Interviewer: The target is a DUF2158 domain-containing protein, or possibly one domain of it: MSDPKLLDSKNQVVALGDIVRVVTLSKKFIKSFPEEERILIESMIGNFFKVMAIDEEGQPCVMREWHDEHGLLQTHVIALDPEEMEKI

The starting binder is a nanobody, numbered sequentially along its chain: QVQLVESGGGSAQPGGSLRLSCAVSGSDDDDESMGWFRQAPGKQRELVARIPSDGRSKNYADSVKGRFTISRDNGWNTVYLQSNSLKPEDSAVYYCNVGTVFESSGQPVDYWGQGTQVTVSS

Backbone model:
């Protein structure tokens, strides 16, 4: 039985290792990031990401590496809602 | 007036764990991003982990990914950093941060705690 949080925007089951396209992210979600990071988060829309984890809430998570203003490597870990993704 | 109170710092052995806590008071806005930074002597302050108010996105420095976990208690305005598998290079003063609040003038404002020392001995 599929957990509703594990469905994509087309009601397909999403599992660890699947590839998803980020189809939308809400303005509220984007604004929750510091301003300098928002362009990076917006750039995820339309791009493909591997499901790298299922979090404690049961949501599929994607990861995006980036470099901060000091050149240090950072990773965004983002749990996606069903409407935000489409399994490929 | 936003105030940030850190706790949970101290000494640990290599491979040990510490849980840092940061209690936020005086904030009018629950939508702010919260995080942890650290600074070792002679180095720039570095971002360790950050969590937005909704809790479903997180950021980690590569140096701590897989070892540290940031979490937030939405009902209590508290952010935690569970720091496992500690290494001597994790020794630093750790600062809690409430991330950039824009005032009506458009100028960003960050709030910082006093810092809590983490020392990992050899």
């Amino acid at each position: 039985m599929s957990d509703p949080k594990l469905l994509d925007s087309k009601n397909q089951v999403v599992a660890l290792g699947d590839i998803v396209r980020v189809v939308t992210l809400s303005k509220k979600f984007i604004k929750s990031f510091p301003e300098e990071e928002r362009i990076l988060i917006e750039s995820m829309i339309g791009n493909f990401f591997k499901v790298m984890a299922i979090d404690e809430e049961g949501q599929p998570c994607v990861m995006r590496e980036w470099h901060d203003e000091h050149g240090l490597l950072q990773t965004h870990v983002i749990a996606l809602d069903p409407e935000e993704m489409e399994k490929i | 007036q936003v105030q940030l109170v850190e706790s949970g710092g101290g000494s640990a052995q290599p491979g040990g764990s510490l849980r840092l806590s940061c209690a936020v008071s005086g904030s009018d806005d629950d939508d702010e991003s919260m995080g942890w930074f650290r600074q070792a002597p002679g180095k720039q302050r570095e971002l360790v982990a950050r969590i937005p108010s909704d809790g479903r996105s997180k950021n980690y420095a590569d140096s701590v990914k897989g070892r540290f976990t940031i979490s937030r208690d939405n009902g209590w305005n508290t952010v935690y950093l569970q720091s496992n598998s500690l290494k001597p290079e994790d020794s630093a003063v750790y600062y809690c941060n409430v991330g950039t609040v824009f005032e009506s003038s458009g100028q960003p404002v960050d709030y910082w705690g006093q810092g809590t020392q983490v020392t990992v001995s050899s």

Where do they meet?

Designer: Binder residues 56 to 62, running from CDR2 into the framework, pair backbone to backbone with the target's L73–A79 strand. CDR2 also lies against the target's F29 and F33, and acidic residues border the site. Nothing here is measured: all structures and effects on binding are model predictions.

Interviewer: What do R56N and S57A do to the binder?

Designer: The design comes out far behind in the prediction, with no reliable placement. R56 originally touches the target's F29 and A79 and forms salt bridges with D81 and E84, while S57 rests against F29, F33 and I78. Short, neutral asparagine cannot replace those bridges, a plausible cause, though the edits are not separated.

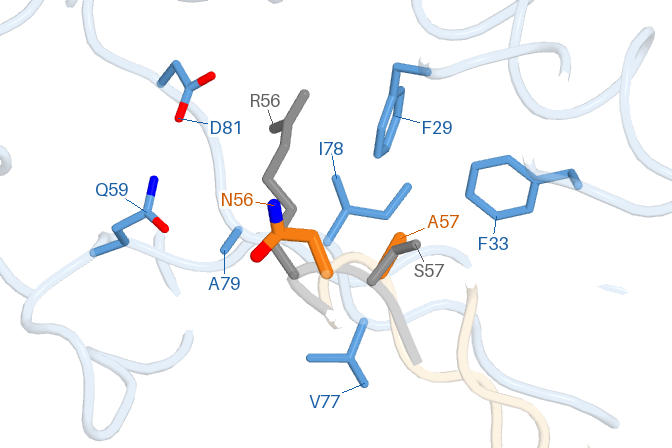
R56N and S57A laid onto the earlier pose near target F29, F33 and D81, with old side chains gray, new ones orange and target residues blue. These views use one predicted model apiece and draw its polar contacts as dashes; the discussion ignores those that don't recur across predictions.

Interviewer: And S57M with K58V?

Designer: Predicted affinity is far lower, again without a dependable pose. K58 bonds to the target's V77 through its backbone, which valine could also do. Methionine may crowd the hydrophobic spot around S57, but either edit could be responsible.

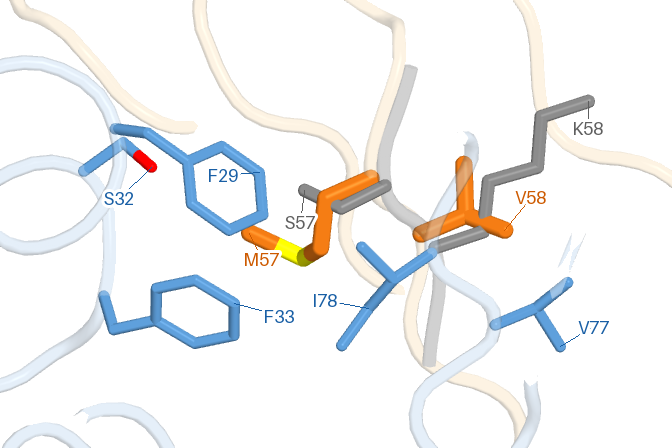
S57M and K58V near target F29, F33 and V77.

Interviewer: What about D31N and P108E?

Designer: Together they are predicted to boost binding, giving the best design so far. Position 31 makes no lasting contact either way. In CDR3, glutamate reaches the target where proline does not, bonding to the E35 backbone and forming a salt bridge with R38. That may help, despite the like charges of E35 and E36 nearby.

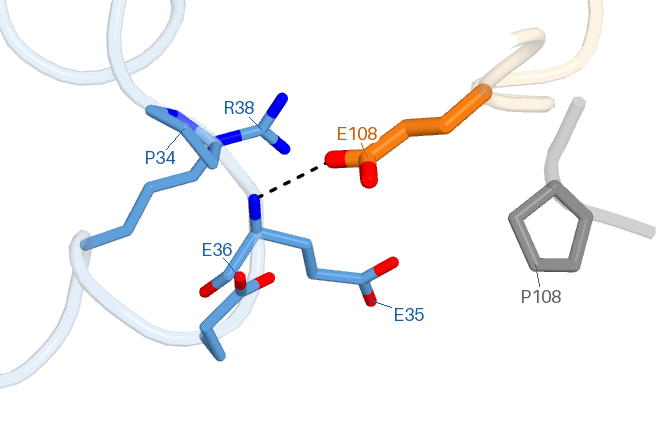
P108E near target E35, E36 and R38.

Interviewer: On that design, G106D?

Designer: Predicted affinity hardly moves, so the edit is dropped. Aspartate adds a salt bridge to the target's R38 where glycine has no stable contact, but E108 already engages that arginine, so another partner may add little.

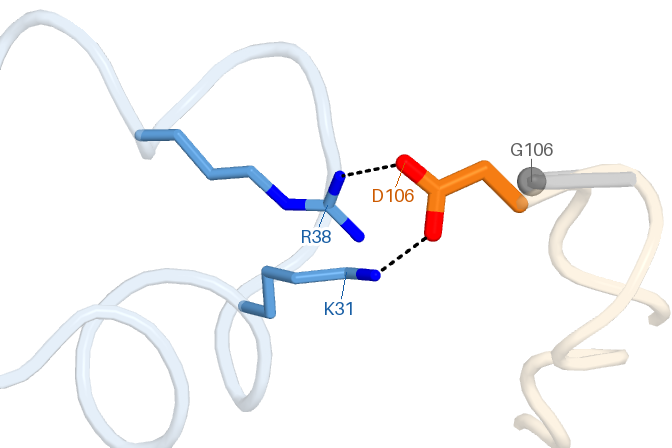
G106D near target K31 and R38.

Interviewer: How about D54E and S57T?

Designer: This design is predicted to bind far more weakly, and its placement is uncertain. Both original residues touch the target's F29, and both replacements are larger, so crowding is one possible explanation.

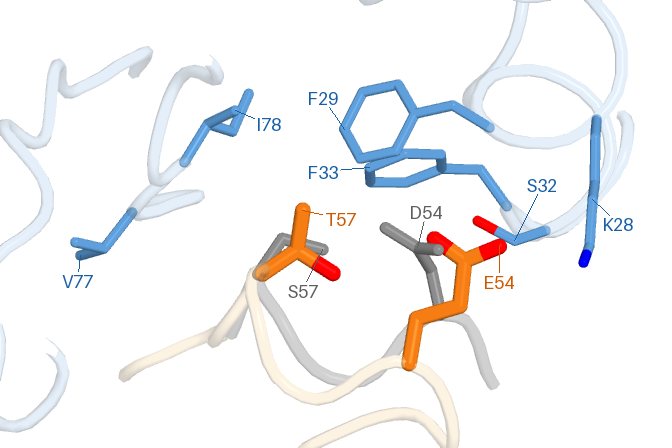
D54E and S57T near target F29, F33 and I78.

Interviewer: S53P and K58M?

Designer: They are expected to reduce affinity. Position 53 only grazes the target's S32 either way. Methionine keeps the backbone bond to V77 and packs against it, but loses the salt bridge that K58 makes with target E56 in the best design so far. Binder contacts with L72, F33 and R38 also go, so the cost may be spread out.

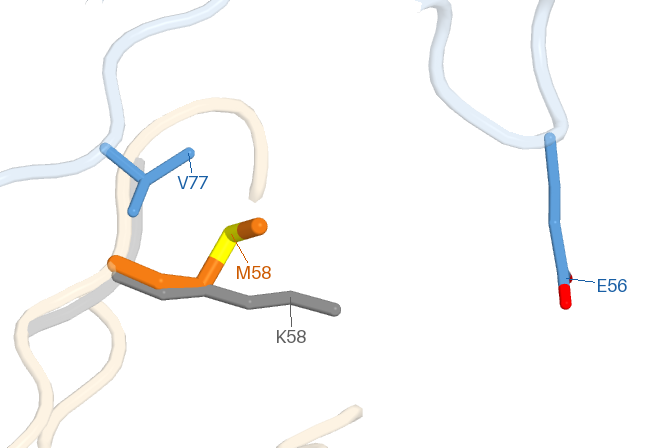
K58M near target E56 and V77.

Interviewer: What happens with R50S and S53L?

Designer: Predicted affinity is lower. Serine gives up R50's packing on target P34 and its salt bridge with E37, while leucine still only brushes S32. The binder's E108 also loses R38. Lost packing may matter, though neither edit is isolated.

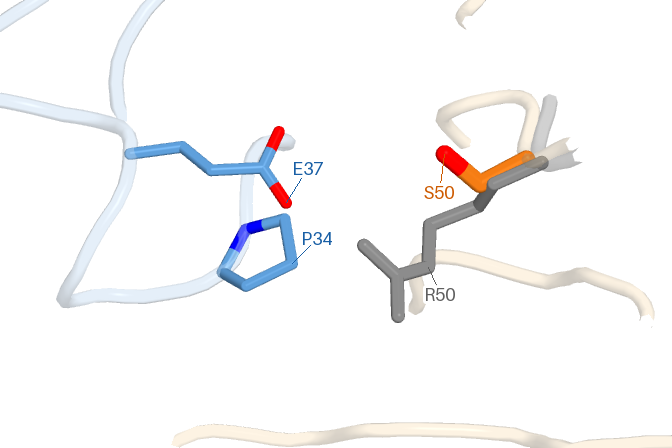
R50S near target P34 and E37.

Interviewer: And R56F alone?

Designer: It is predicted to diminish binding greatly, leaving no trustworthy pose. Phenylalanine could pack against the target's F29, but cannot pair with D81 and E84. As with asparagine, I infer that this spot needs arginine's reach and positive charge.

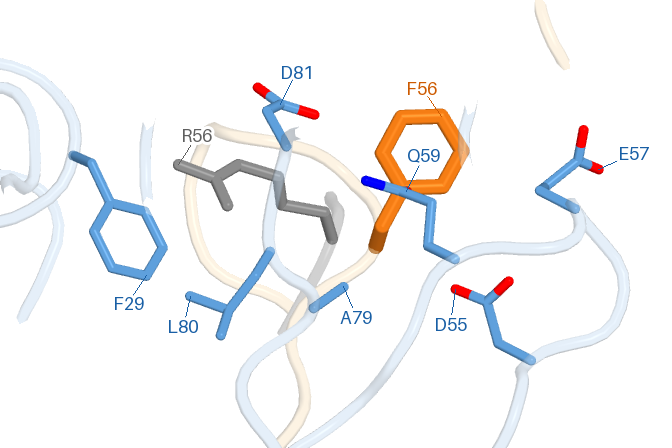
R56F near target F29, A79 and D81.

Interviewer: What about S57A with V101I?

Designer: That comes out ahead in the prediction and becomes the best design so far. Alanine keeps the target's F29 and F33 but loses I78. Isoleucine skims K31, F33, P34 and R38, whereas valine skims only R38, and E108's salt bridge disappears. These modest changes don't clearly explain the gain, but alanine's tolerance here points to R56N as the earlier problem.

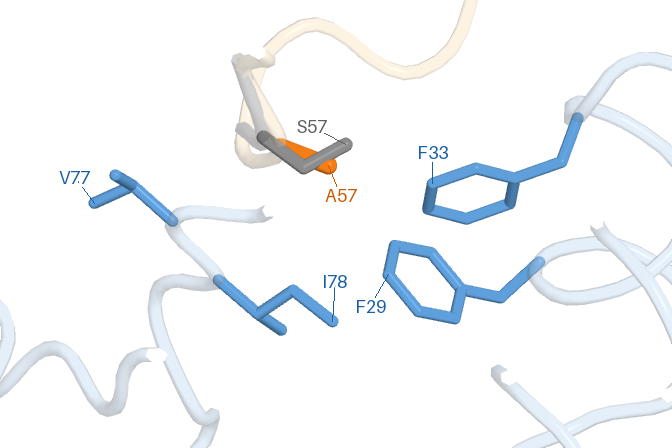
S57A near target F29, F33 and I78.

Interviewer: Next, S33W in CDR1?

Designer: It is expected to enhance affinity, and is carried forward. Serine has no persistent contact, whereas tryptophan lies against the target's F33 and P34. Its broad ring probably covers hydrophobic surface that serine cannot reach. The binder's L47 also picks up target W66.

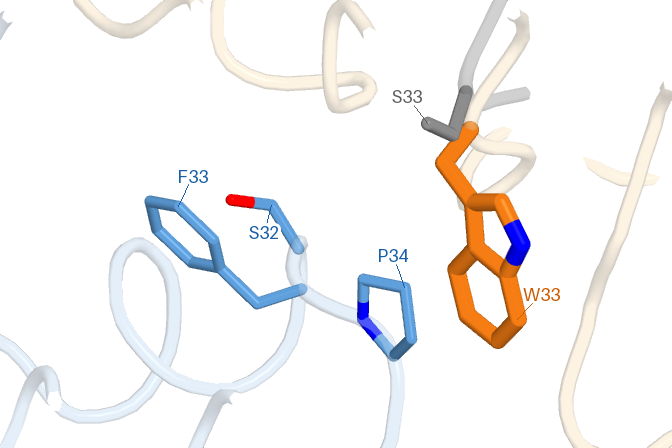
S33W near target S32, F33 and P34.

Interviewer: And R50W with A57L?

Designer: The design falls far behind in the prediction, with no convincing pose. Tryptophan replaces the arginine beside target P34 and E37, and leucine replaces the alanine against F29 and F33. Either could crowd the site, though leucine joins methionine and threonine as larger residues at 57 in designs that fare badly.

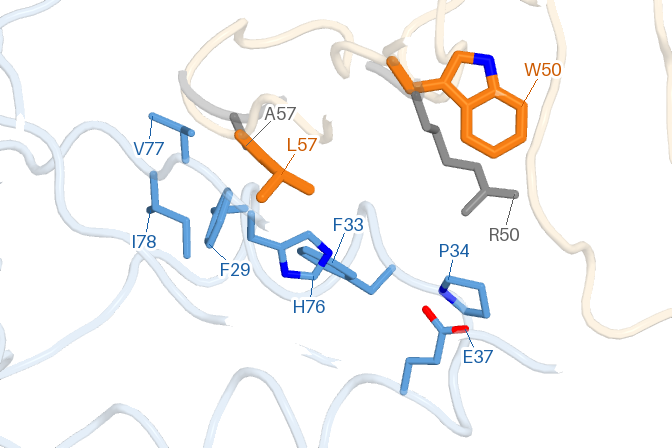
R50W and A57L near target F29, F33, P34 and E37.

Interviewer: What does reversing the charge with R50E do?

Designer: Predicted affinity is about the same, and R50 stays. Glutamate still packs against target P34, although it faces a like charge at E37, and the binder's N59 gains a bond to the T75 backbone. The original salt bridge therefore seems dispensable.

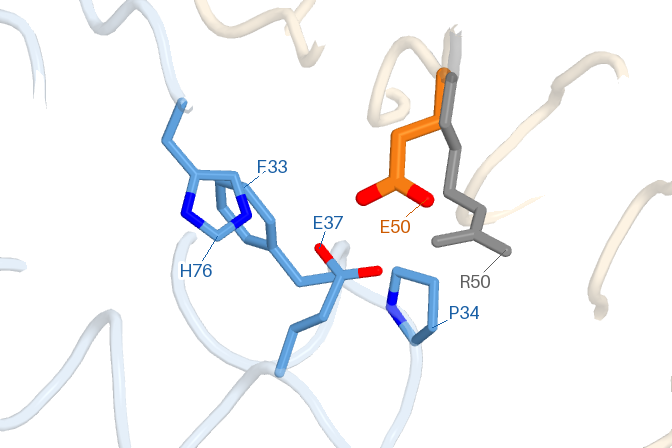
R50E near target P34 and E37.

Interviewer: R50N and D54H?

Designer: Predicted affinity is much lower. Asparagine holds neither target P34 nor E37. Histidine sits against E65 and L73 instead of F29, and the binder's A57 loses F29 too. This suggests the binder has shifted, though I can't say which edit moves it.

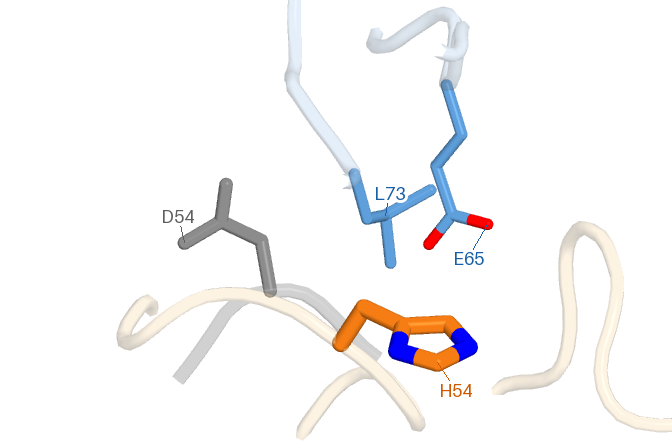
D54H near target E65 and L73, with the old binder laid onto the new pose.

Interviewer: How does D29L fare?

Designer: The prediction is essentially unchanged, and the edit is not kept. Neither residue at this CDR1 position contacts the target consistently, so leucine presumably has nothing to pack against.

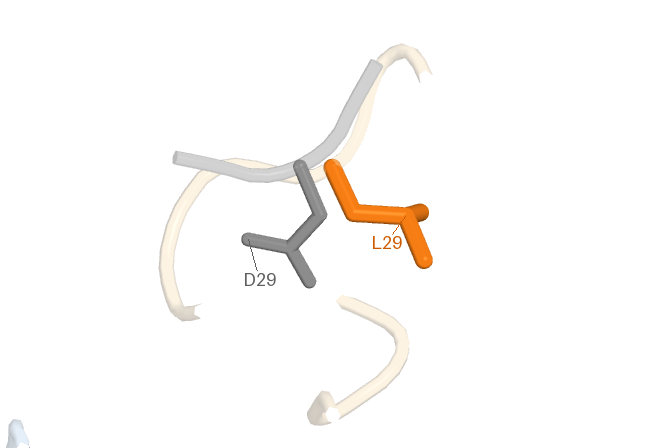
D29L, with no target residue close enough to be drawn.

Interviewer: And G55K with G99K?

Designer: This design is predicted to bind more tightly and becomes the best design so far. Neither glycine has a lasting contact, nor does K55, but K99 packs against target P34. The binder's N31 and W33 gain contacts with S32, and K58 bridges to E56, while L47 loses W66, R50 loses P34 and P52 loses S32. Extra positive charge may suit this acidic target, but the credit can't be divided.

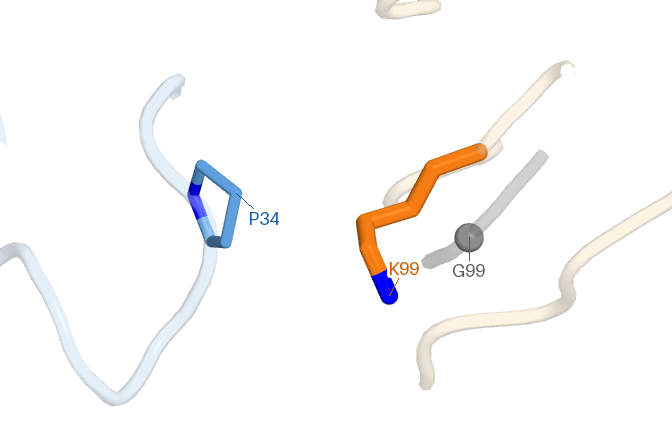
G99K near target P34.

Interviewer: What about K58S and N59Y?

Designer: They are expected to reduce affinity sharply. Serine keeps the backbone bond to target V77 but loses the E56 salt bridge. Tyrosine retains Q74 and packing on W66, but gives up asparagine's hydrogen bond to W66 and contact with H76. The framework's Q44 and L47 also lose target H70 and Q74, so the bulky ring may be pushing that region away.

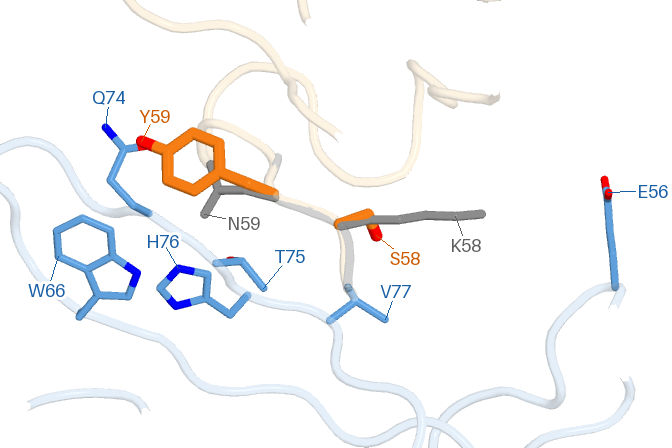
K58S and N59Y near target E56, W66, Q74 and H76.

Interviewer: And A57S with S104D?

Designer: They come out roughly level in the prediction, so neither is kept. Serine touches target F33 as alanine does and adds a hydrogen bond to H76, while position 104 stays out of steady contact. Elsewhere, packing on H76 and W66 appears, and the binder's K65 loses its bridge to target E65. Either small residue seems to fit at 57.

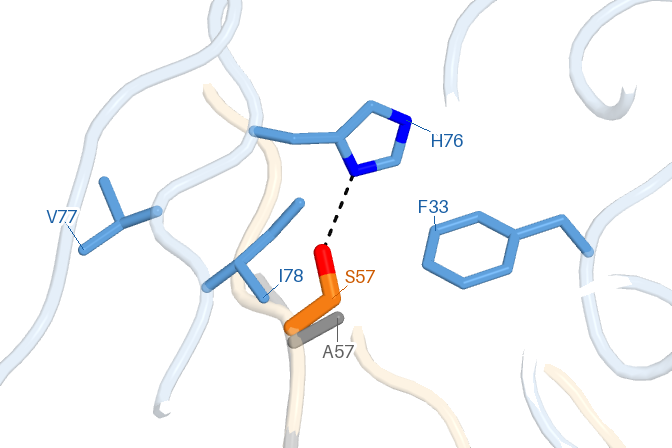
A57S near target F33 and H76.

Interviewer: Which design is best overall?

Designer: The one carrying D31N, S33W, G55K, S57A, G99K, V101I and P108E. It comes out far ahead of the start in the prediction, with a confidently modelled interface: QVQLVESGGGSAQPGGSLRLSCAVSGSDDDNEWMGWFRQAPGKQRELVARIPSDKRAKNYADSVKGRFTISRDNGWNTVYLQSNSLKPEDSAVYYCNVKTIFESSGQEVDYWGQGTQVTVSS

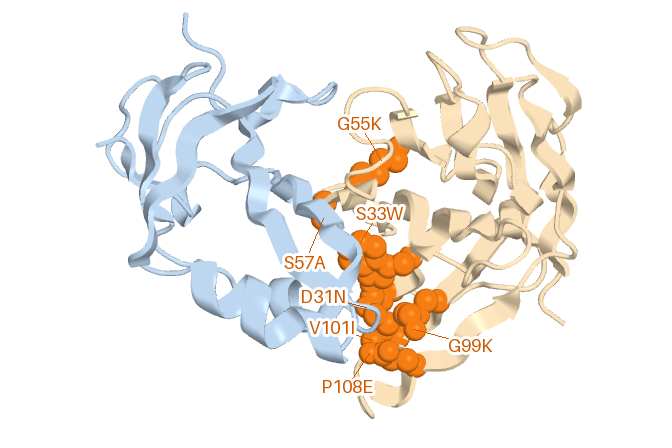
The final complex, with the target pale blue, the binder pale orange and side chains that differ from the start as orange spheres.

Interviewer: So what does this target want from a binder?

Designer: The predictions favor preserving the backbone pairing along the target's L73–A79 strand, with the framework contacts around it. On the binder, they favor arginine at 56 for target D81 and E84, and alanine or serine at 57 against F33. Lysine at 58 and compact, hydrogen-bonding asparagine at 59 look worth keeping, though their replacements appear only in paired edits.

They also favor covering target F33 and P34, most clearly with tryptophan at binder position 33. K99, I101 and E108 join that patch, with their individual contributions unresolved. Position 50 accepts a long side chain of either charge.

The changes to avoid are removing R56 and, less certainly, enlarging 57 or 59 or shortening 50. An additional salt bridge to target R38, or a hydrophobic residue out of the target's reach, brings no predicted gain.